The starting design is a 63-residue minibinder of three helices, the first and third of which lie against a class I SAM-dependent methyltransferase from Mycobacteriaceae.

Target sequence: MSHPQSTFNESATYYLGERPEMLKLVPSGVKRILELGCGEGGFSASVKRKYGAECWAMEYNPDVAQKAAKVLDRVLVGDADKNIDELPDGYFDAIVCNDVLEHLAYPQETLKRLRPKLSPDGVVVASLPNIRYLPALSQILFRRTFPLQDDGIFDRTHLRWFTRKNIVEMFEECGYEVRKLRGNGMGNPLVVTIGIVTLGYFWDAVWMQYKVVAKAK

Starting binder sequence: DYSDYLAIMVVLFKLALKLLKHANPKMKEALKKFMRKGGKATTPEEAKEVMEEFQDEMTDIFL

This is the structural model for those sequences.
Amino acid sequence: MSHPQSTFNESATYYLGERPEMLKLVPSGVKRILELGCGEGGFSASVKRKYGAECWAMEYNPDVAQKAAKVLDRVLVGDADKNIDELPDGYFDAIVCNDVLEHLAYPQETLKRLRPKLSPDGVVVASLPNIRYLPALSQILFRRTFPLQDDGIFDRTHLRWFTRKNIVEMFEECGYEVRKLRGNGMGNPLVVTIGIVTLGYFWDAVWMQYKVVAKAK
Amino acid sequence: DYSDYLAIMVVLFKLALKLLKHANPKMKEALKKFMRKGGKATTPEEAKEVMEEFQDEMTDIFL
Repeated sequence: MSHPQSTFNESATYYLGERPEMLKLVPSGVKRILELGCGEGGFSASVKRKYGAECWAMEYNPDVAQKAAKVLDRVLVGDADKNIDELPDGYFDAIVCNDVLEHLAYPQETLKRLRPKLSPDGVVVASLPNIRYLPALSQILFRRTFPLQDDGIFDRTHLRWFTRKNIVEMFEECGYEVRKLRGNGMGNPLVVTIGIVTLGYFWDAVWMQYKVVAKAK
Repeated sequence: DYSDYLAIMVVLFKLALKLLKHANPKMKEALKKFMRKGGKATTPEEAKEVMEEFQDEMTDIFL
């Protein structure tokens, strides 16, 4: 089944999923990481190549997890929320959540349970869709639809929706300090212009996705 | 391509600057820098770097 053309990153390169923009956010010199929802392990394999890190992951799909286990140090199969208690405390220098928190029914609970698994200087690195992305909002406002799709902001598998403010609120309520919060990639030029003309009011709506780095308090 | 994109953005930013008489000095400086560097960009990679730098500067101003 092909995904509809909707947004910035619609590539079908599933198994390589290296996300260099997210790799830049992983602190230099990490020794151990955990990735939630690793797919076939492409992102964590890139962290391993760059830093020599010990890479653990959680993956729901057992067939996909089996492939990831060939390139990662440890892969826990099944629901991430059920596997968190098996993780060692104070162990991971980074926990990576690439496009995963929006698929969880209780992302706050997950973030709270992950916090004790971080080393003292450890961080969560996450990417999340932005429901305020102005082209997406225009569908709701002017076409009177929430157009469920197989990918993007209106992915039918999303259980949670985020704004820039709500991302900060979620992490802070869960005991994290947000250290970095940036839109992903180049903004749509029309939306950039709208953001400027509105003196920043719509500036948060320029990006389809946000990248966040948050440290446990 | 990025060079056409950047040219369109320069035109849009000139119009926006004329409409935003009350823009603070940091925003005006960022817009002028963007137009200057954008006008000198000759490759798609250079245009992308100019746009990303501008977006980061405006993010620090607005958010």

The binder's first helix covers a hydrophobic stretch of the target running from Met186 to Leu199. Its third helix meets the target's Trp203 and Trp207 and reaches the positively charged Arg164 and Arg182. All structures and binding effects described here are computed, and none has been tested experimentally. Each design mutates the best binder so far, called the template, and residues numbered above 63 always belong to the target.

The first design combines Leu20→Gln, Gln55→Leu and Phe62→Leu. In the template, Leu20 rests on Ile196, Val197 and Leu199, Gln55 hydrogen-bonds to the backbone of Gly185 and Gly187, and Phe62 covers Leu199, Gly200 and Trp203. Incorporating these mutations is predicted to reduce affinity. No reliable bound arrangement emerges, so the loss of hydrophobic cover or of backbone hydrogen bonds is only a possible cause.

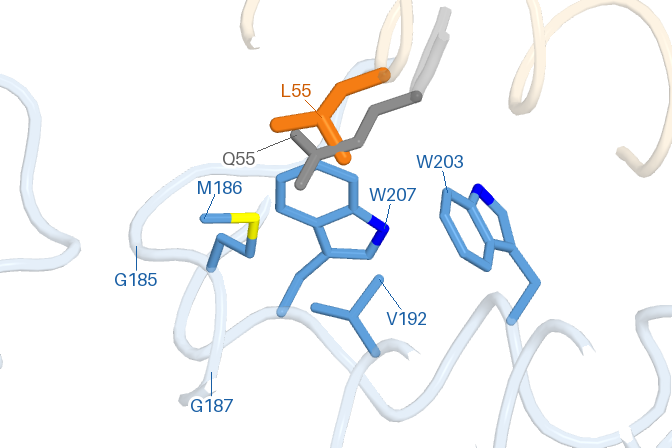
Gln55→Leu, with the old side chain in gray, the new one in orange, and target residues including Gly185, Gly187 and Trp207 in blue. The close-ups each come from a single predicted structure, whose polar contacts are dashed; only those that persist from model to model count as bonds in the text.

Asn24→Pro alters a binder loop residue that has no lasting contact with the target. Relative to the template, it makes the modeled interaction neither stronger nor weaker. The proline only grazes Leu199, probably too lightly to matter, and the mutation is not kept.

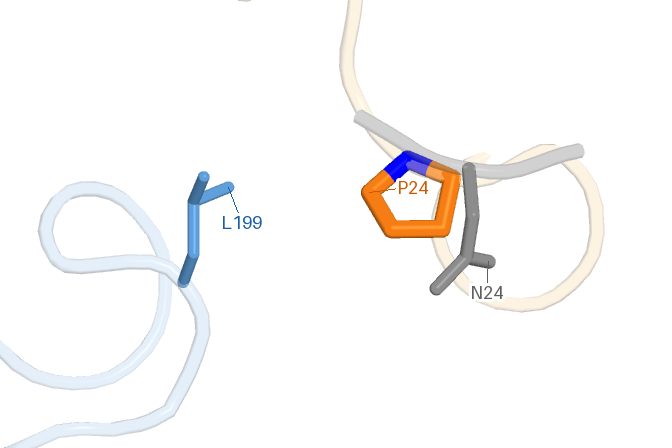
Asn24→Pro beside the target's Leu199.

Met9→Ile, Phe13→Leu and Phe62→Glu come next. Met9 touches Pro189 and Val192, Phe13 touches Val192 and Ile196, and Phe62 lies over Leu199, Gly200 and Trp203. With these mutations present, the binder's hold is expected to loosen greatly. The binder can no longer be placed with confidence. A carboxylate on a nonpolar patch is a plausible liability, although the reshaped first helix may also contribute.

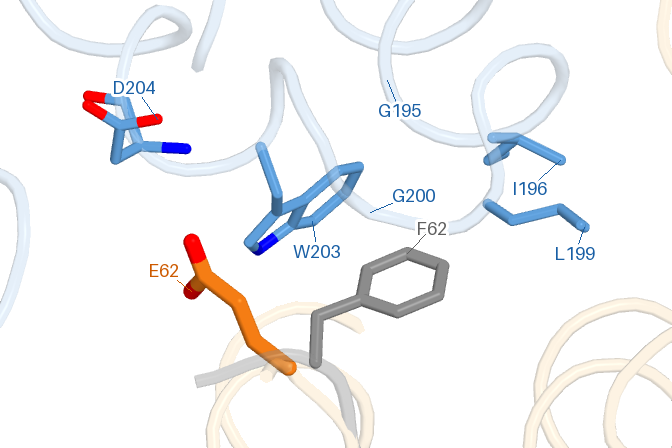
Phe62→Glu laid onto the template's pose, near the target's Leu199, Gly200 and Trp203.

Met58→Ile changes a third-helix residue that leans on Trp203. With this mutation alone, the binder is predicted to bind more tightly. Ile58 reaches Ile196 as well as Trp203. Elsewhere, the binder's Leu12 meets Leu190, its Met51 meets Trp207, and its Glu52 forms a salt bridge with the target's Lys24. The stiffer, branched side chain may seat the helix better. This design becomes the template.

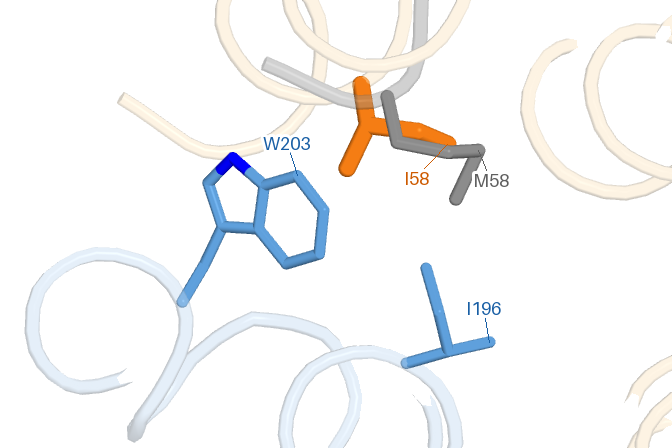
Met58→Ile with the target's Ile196 and Trp203.

The next design carries Met27→Leu, Lys48→Glu and Thr59→Glu. Met27 contacts Leu199, Lys48 contacts Met186, and Thr59 hydrogen-bonds to Trp203. Together the mutations leave it a stronger predicted binder. Glu59 pairs with Arg164 while resting on Trp203, Glu48 stays on Met186, and Leu27 brushes Ile196 and Leu199. The binder's Glu52 gains a salt bridge to Lys211, though some hydrophobic contacts lapse. Better charge complementarity is a likely reason, but no single mutation can be credited. All three pass into the template.

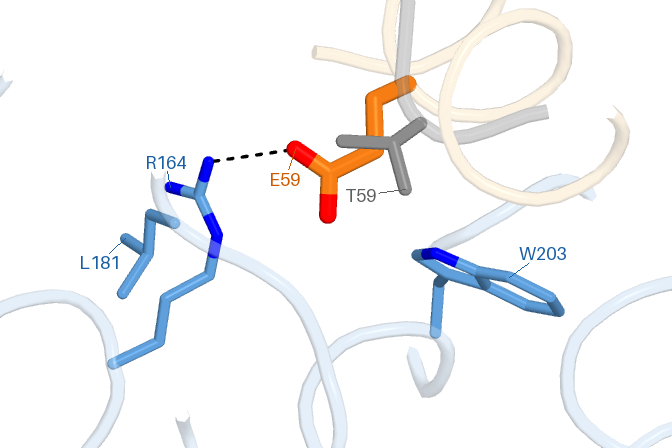
Thr59→Glu with the target's Arg164, Leu181 and Trp203.

Leu20→Ile moves the branch point of a side chain that sits on Ile196 and Val197. Incorporating it lowers the computed affinity. Ile20 only skims these residues and Leu199, and the binder's Ile58 loses Ile196 while its Glu52 loses Lys211. Branching next to the backbone seems to fit this spot less well, with effects that reach the third helix.

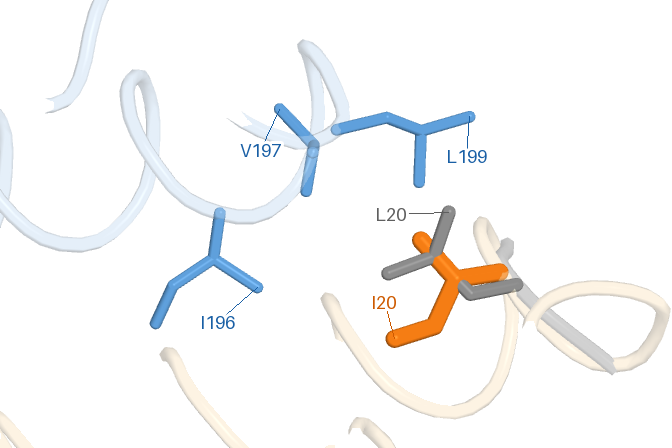
Leu20→Ile with the target's Ile196, Val197 and Leu199.

Met9→Phe, Leu12→Tyr and Gln55→Met are made together. Met9 lies on Pro189 and Val192, and Leu12 on Pro189 and Thr193. In the current template, Gln55 hydrogen-bonds to the Gly183 backbone and touches Trp207. Relative to that template, the predicted interaction is much weaker. Both new rings preserve the old contacts, and Tyr12 adds Leu190, whereas Met55 retains only Trp207. The missing backbone hydrogen bond is therefore the leading suspect, though this design does not isolate it.

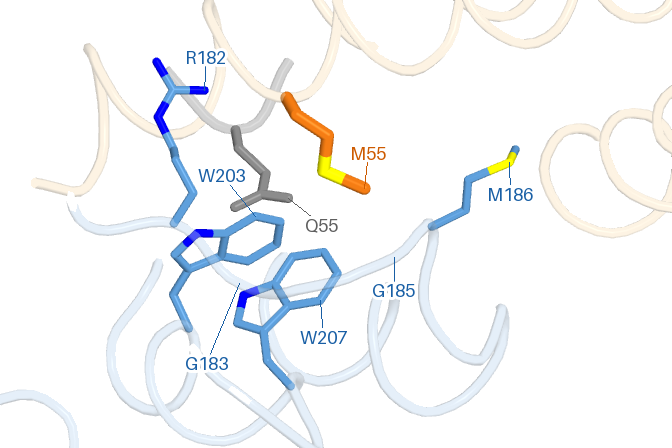
Gln55→Met among target residues including Gly183, Trp203 and Trp207.

Another design joins Tyr5→Leu, Leu19→Ile and Met51→Ile. Tyr5 hydrogen-bonds to the backbone of Met186 and Gly187 and lies against Pro189, Leu19 grazes Val197, and Met51 spans Met186 and Trp207. With these mutations in place, the modeled hold loosens sharply. Leu5 touches Met186 and Pro189 without hydrogen bonds, Ile19 has no steady partner, and Ile51 reaches only Met186. Shortening two side chains around Met186 at once may leave that target loop poorly covered.

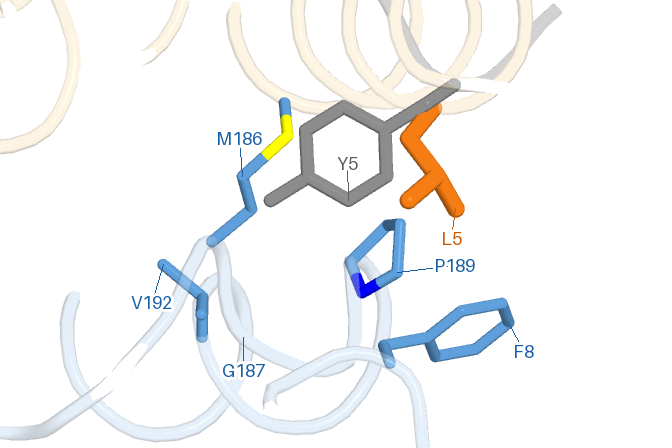
Tyr5→Leu near the target's Met186, Gly187 and Pro189.

Leu27→Glu replaces a second-helix residue in light contact with Ile196 and Leu199. It leaves the design a far weaker binder in the prediction, with no dependable pose. Even a marginal contact can evidently matter, perhaps because a charge here must shed water beside hydrophobic residues, or because it disturbs the binder's own packing.

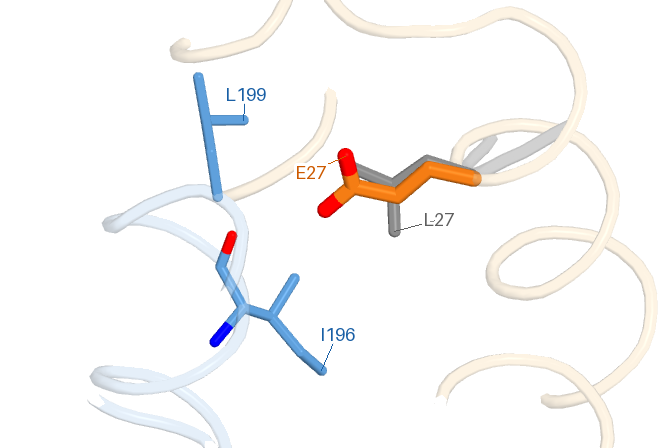
Leu27→Glu with the target's Ile196 and Leu199.

Glu48→Lys and Ile58→Met restore two starting residues, here alongside Gln55→Met. Glu48 touches Met186, Ile58 touches Ile196 and Trp203, and Gln55 bonds to the Gly183 backbone. Incorporating the three is expected to reduce affinity greatly. Lys48 makes no stable contact, Met58 keeps only Trp203, and Met55 shifts to Val192 and Trp203. The binder's Glu52 also parts from the target's Lys24 and Arg182. The third helix appears to lose both polar anchoring and the fit that isoleucine supplies.

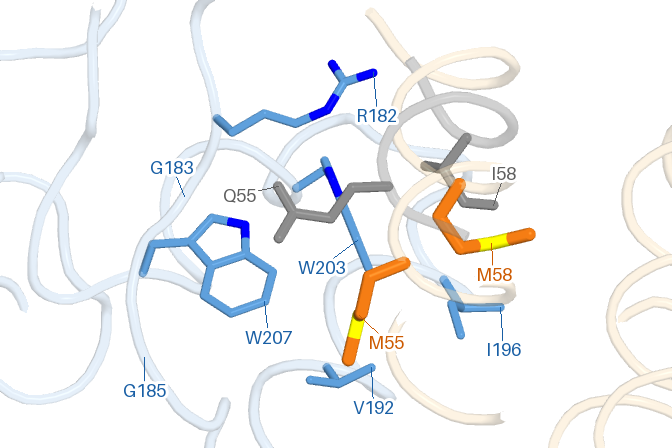
Gln55→Met and Ile58→Met near the target's Gly183, Val192, Ile196 and Trp203.

Tyr5→Leu, Glu52→Asn and Gln55→Met all alter polar contacts. Tyr5 and Gln55 bond to the target's backbone, while Glu52 forms salt bridges with the target's Lys24, Arg182 and Lys211. Relative to the template, the computed interaction becomes far weaker. Leu5 and Met55 make only nonpolar contacts, and Asn52 finds no consistent partner. Packing apparently cannot replace the combined loss of salt bridges and hydrogen bonds.

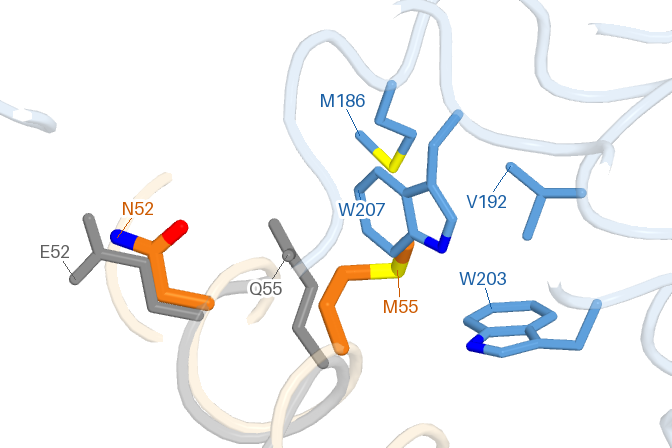
Gln55→Met and Glu52→Asn, with the template laid onto the new pose, near the target's Val192, Trp203 and Trp207.

Leu19→Ile now appears alone, at a position that just reaches Val197. With it present, the binder's hold is predicted to stay about the same. Ile19 touches Val197 just as lightly, which suggests that it contributes little to the earlier loss with Tyr5→Leu and Met51→Ile. The template keeps leucine.

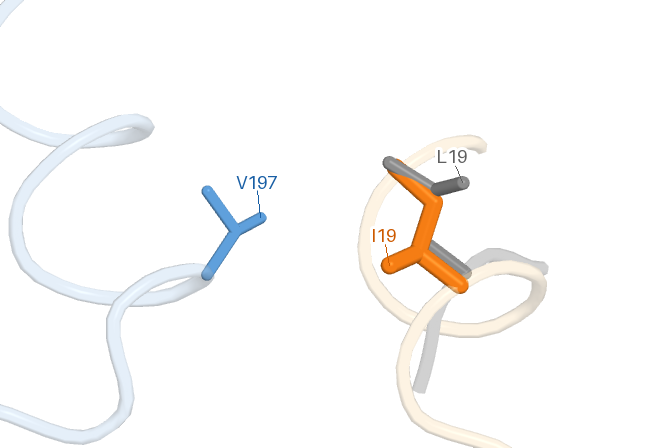
Leu19→Ile beside the target's Val197.

Tyr5→Phe, Glu52→Arg and Asp56→Ser follow. Tyr5 bonds to the backbone of Met186 and Gly187, Glu52 pairs with the target's Lys24, Arg182 and Lys211, and Asp56 also pairs with Arg182. This design is expected to bind much more loosely. Phe5 still lies along the loop but lacks the hydroxyl, Ser56 loses contact, and Arg52 brings a positive charge close to the target's Lys24. Exchanging attraction for repulsion probably accounts for much of the decline.

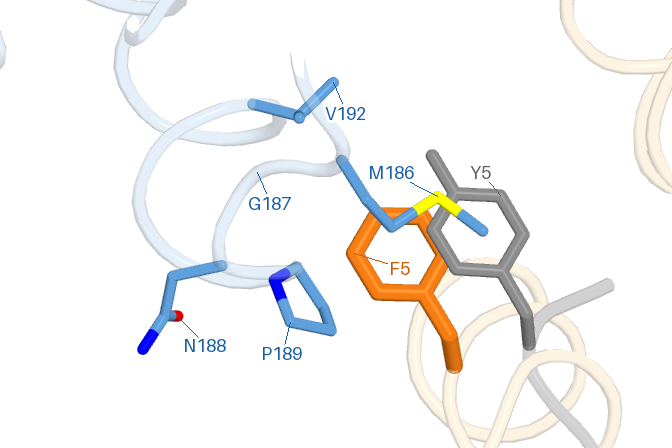
Tyr5→Phe near the target's Met186, Gly187, Asn188 and Pro189.

Leu31→Ile is combined with Glu52→Arg and Asp56→Lys. Leu31 rests on Ile196, and the two acids engage the basic cluster around Arg182. The mutations leave a much weaker predicted binder. Ile31 stays on Ile196, but neither Arg52 nor Lys56 settles on the target, and the binder's Glu59 loses Arg164. The likely cause is that this face of the third helix now offers positive charges to a positive surface.

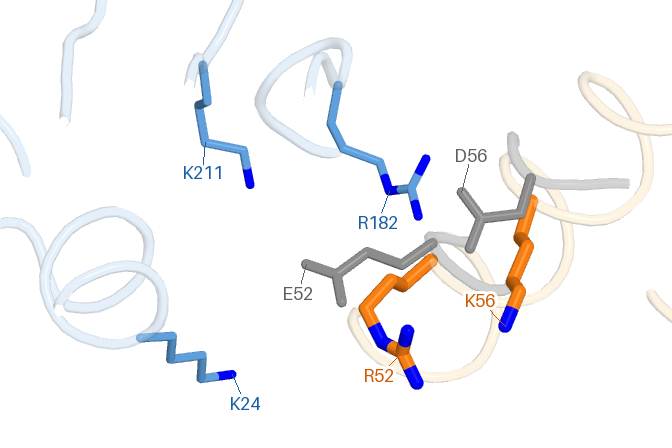
Glu52→Arg and Asp56→Lys with the target's Lys24, Arg182 and Lys211.

The next mutations are Phe13→Trp, Glu52→Asp and Leu63→Tyr. Phe13 touches Val192, Glu52 bridges the basic cluster, and Leu63 lies against Arg164. Incorporating them cuts the predicted affinity sharply. Trp13 gains a hydrogen bond to Thr193 and Tyr63 one to the Asp204 backbone, while Asp52 keeps the target's Lys24 and Arg182 but misses Lys211. Other binder contacts with Ile196, Trp203 and Trp207 lapse. The shorter acid or the bulkier rings may unseat the helices, but the contacts do not readily explain so large a loss.

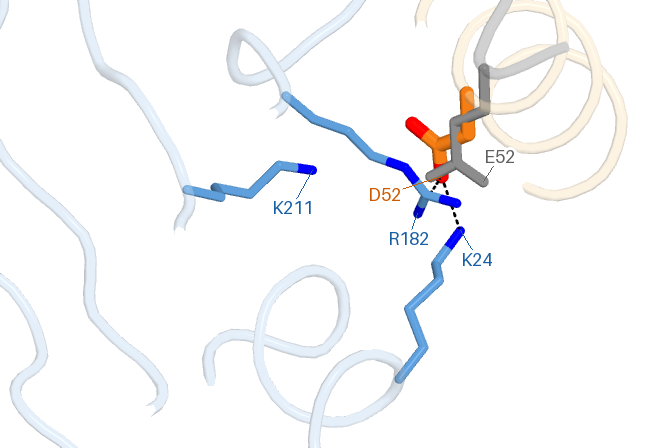
Glu52→Asp with the target's Lys24, Arg182 and Lys211.

Tyr2→Trp, Ile8→Asp and Leu63→Trp lie toward the ends of the chain, where Tyr2 brushes Met186, Ile8 touches Pro189 and Leu63 touches Arg164. With all three present, the hold is expected to loosen. Trp2 has no lasting contact, Asp8 remains against Pro189, and Trp63 spreads over Arg164, Trp203 and Asp204. The binder's Met51 loses Trp207 and its Glu52 loses Lys211. These losses, along with a charge against the nonpolar proline, may outweigh the wider contact at the terminus.

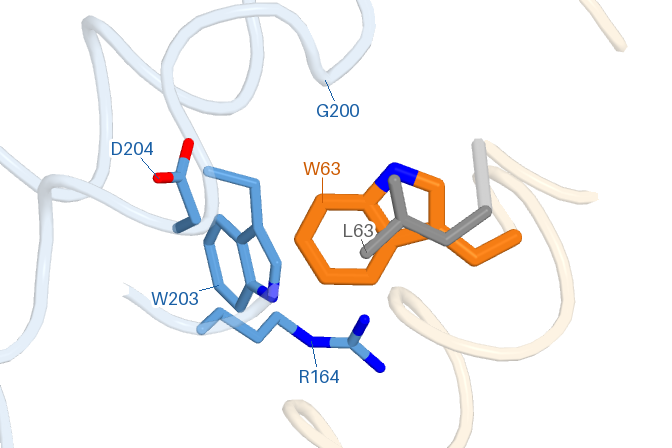
Leu63→Trp near the target's Arg164, Trp203 and Asp204.

Tyr5→Trp, Leu12→Val and Phe54→Asn form another design. Tyr5 bonds to the loop at Met186 and Gly187, Leu12 meets Pro189 and Thr193, and Phe54 covers Ile196 and Trp203. Relative to the template, the modeled interaction is far weaker, and no trustworthy pose is found. Asparagine in place of a large hydrophobic ring could undermine the interface, as could crowding at position 5 or shorter reach at position 12.

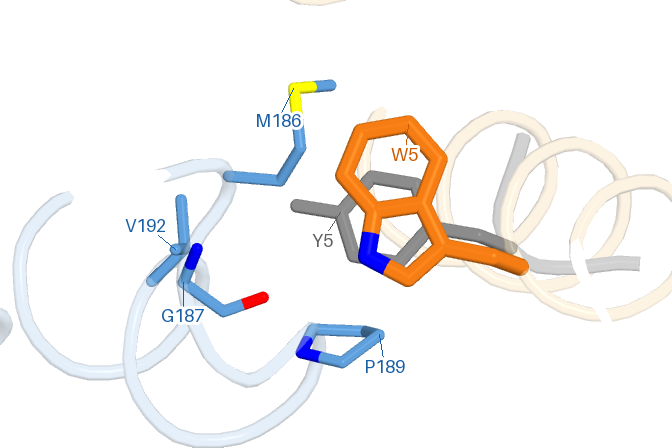
Tyr5→Trp laid onto the template's pose, near the target's Met186, Gly187 and Pro189.

Tyr5→Leu, Met9→Phe and Leu12→Tyr occupy successive turns of the first helix. All three old residues touch Pro189, with Tyr5 also bonding to the loop backbone, Met9 reaching Val192 and Leu12 reaching Thr193. The mutations leave the design a stronger predicted binder. Leu5 gives up the hydrogen bonds but stays on Met186 and Pro189, Phe9 adds Met186, and Tyr12 adds Leu190. The binder's Ala47 also meets Met186, and its Phe13 contacts Ile196 as Leu20 and Ile58 release it. This design becomes the template.

Each of these mutations appears earlier in a design predicted to bind far more weakly. Phe9 reaches Met186 beside Leu5 but not beside Tyr5, so the smaller residue may make room for a ring that in turn fills the vacated space. Gln55 and Met51 are also intact here, and their replacement may explain the earlier losses. A mutation cannot be judged from one combination alone.

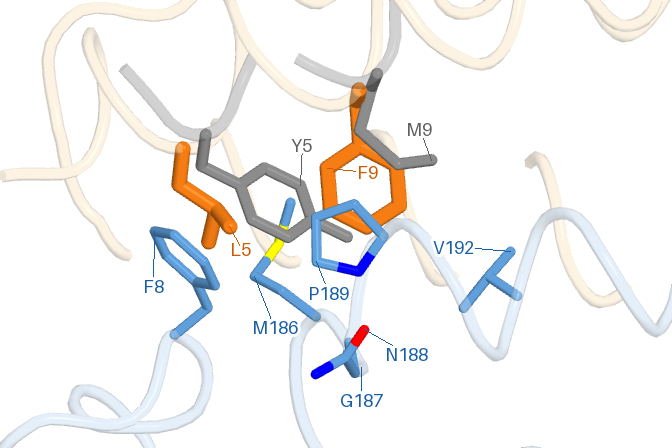
Tyr5→Leu and Met9→Phe near the target's Met186, Pro189 and Val192.

This last template is the best design overall, with a confidently modeled interface and much better predicted binding than the start. It carries Tyr5→Leu, Met9→Phe, Leu12→Tyr, Met27→Leu, Lys48→Glu, Met58→Ile and Thr59→Glu.

Final binder sequence: DYSDLLAIFVVYFKLALKLLKHANPKLKEALKKFMRKGGKATTPEEAEEVMEEFQDEIEDIFL

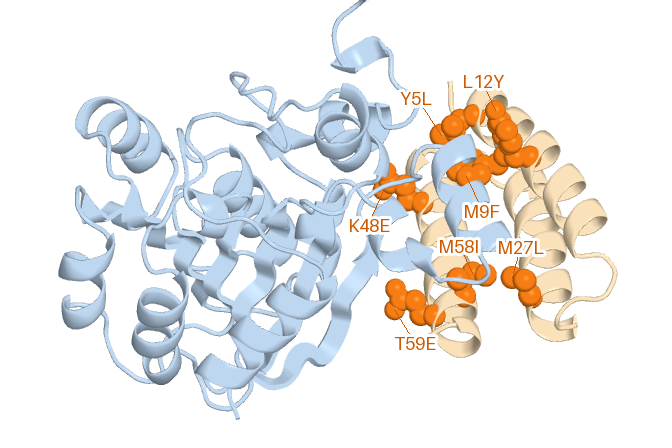
The final complex, with the target in pale blue, the binder in pale orange, and side chains that differ from the start as orange spheres.

The predictions favor a binder with a broad hydrophobic face and an acidic flank. On the first helix, Leu5, Phe9 and Tyr12 work as a set over the target's surface from Met186 to Thr193, supported by nonpolar Ile8 and Phe13. The binder's Leu20, Leu27, Leu31, Phe54, Ile58 and Phe62 cover the patch from Ile196 to Trp203, and its Met51 spans Met186 and Trp207. Shape matters as well as hydrophobicity, since leucine is preferred to isoleucine at position 20, and isoleucine to methionine at 58.

On the polar side, the predictions favor the binder's Glu52, Asp56 and Glu59 opposite the target's Lys24, Arg182, Lys211 and Arg164, with glutamine at position 55 to hydrogen-bond to the target's backbone. They disfavor glutamate at position 27. On the less direct evidence of combined mutations, they also argue against polar or charged residues elsewhere in the hydrophobic face, a nonpolar residue at 55, a shorter acid at 52, and neutral or positive residues at 52 and 56.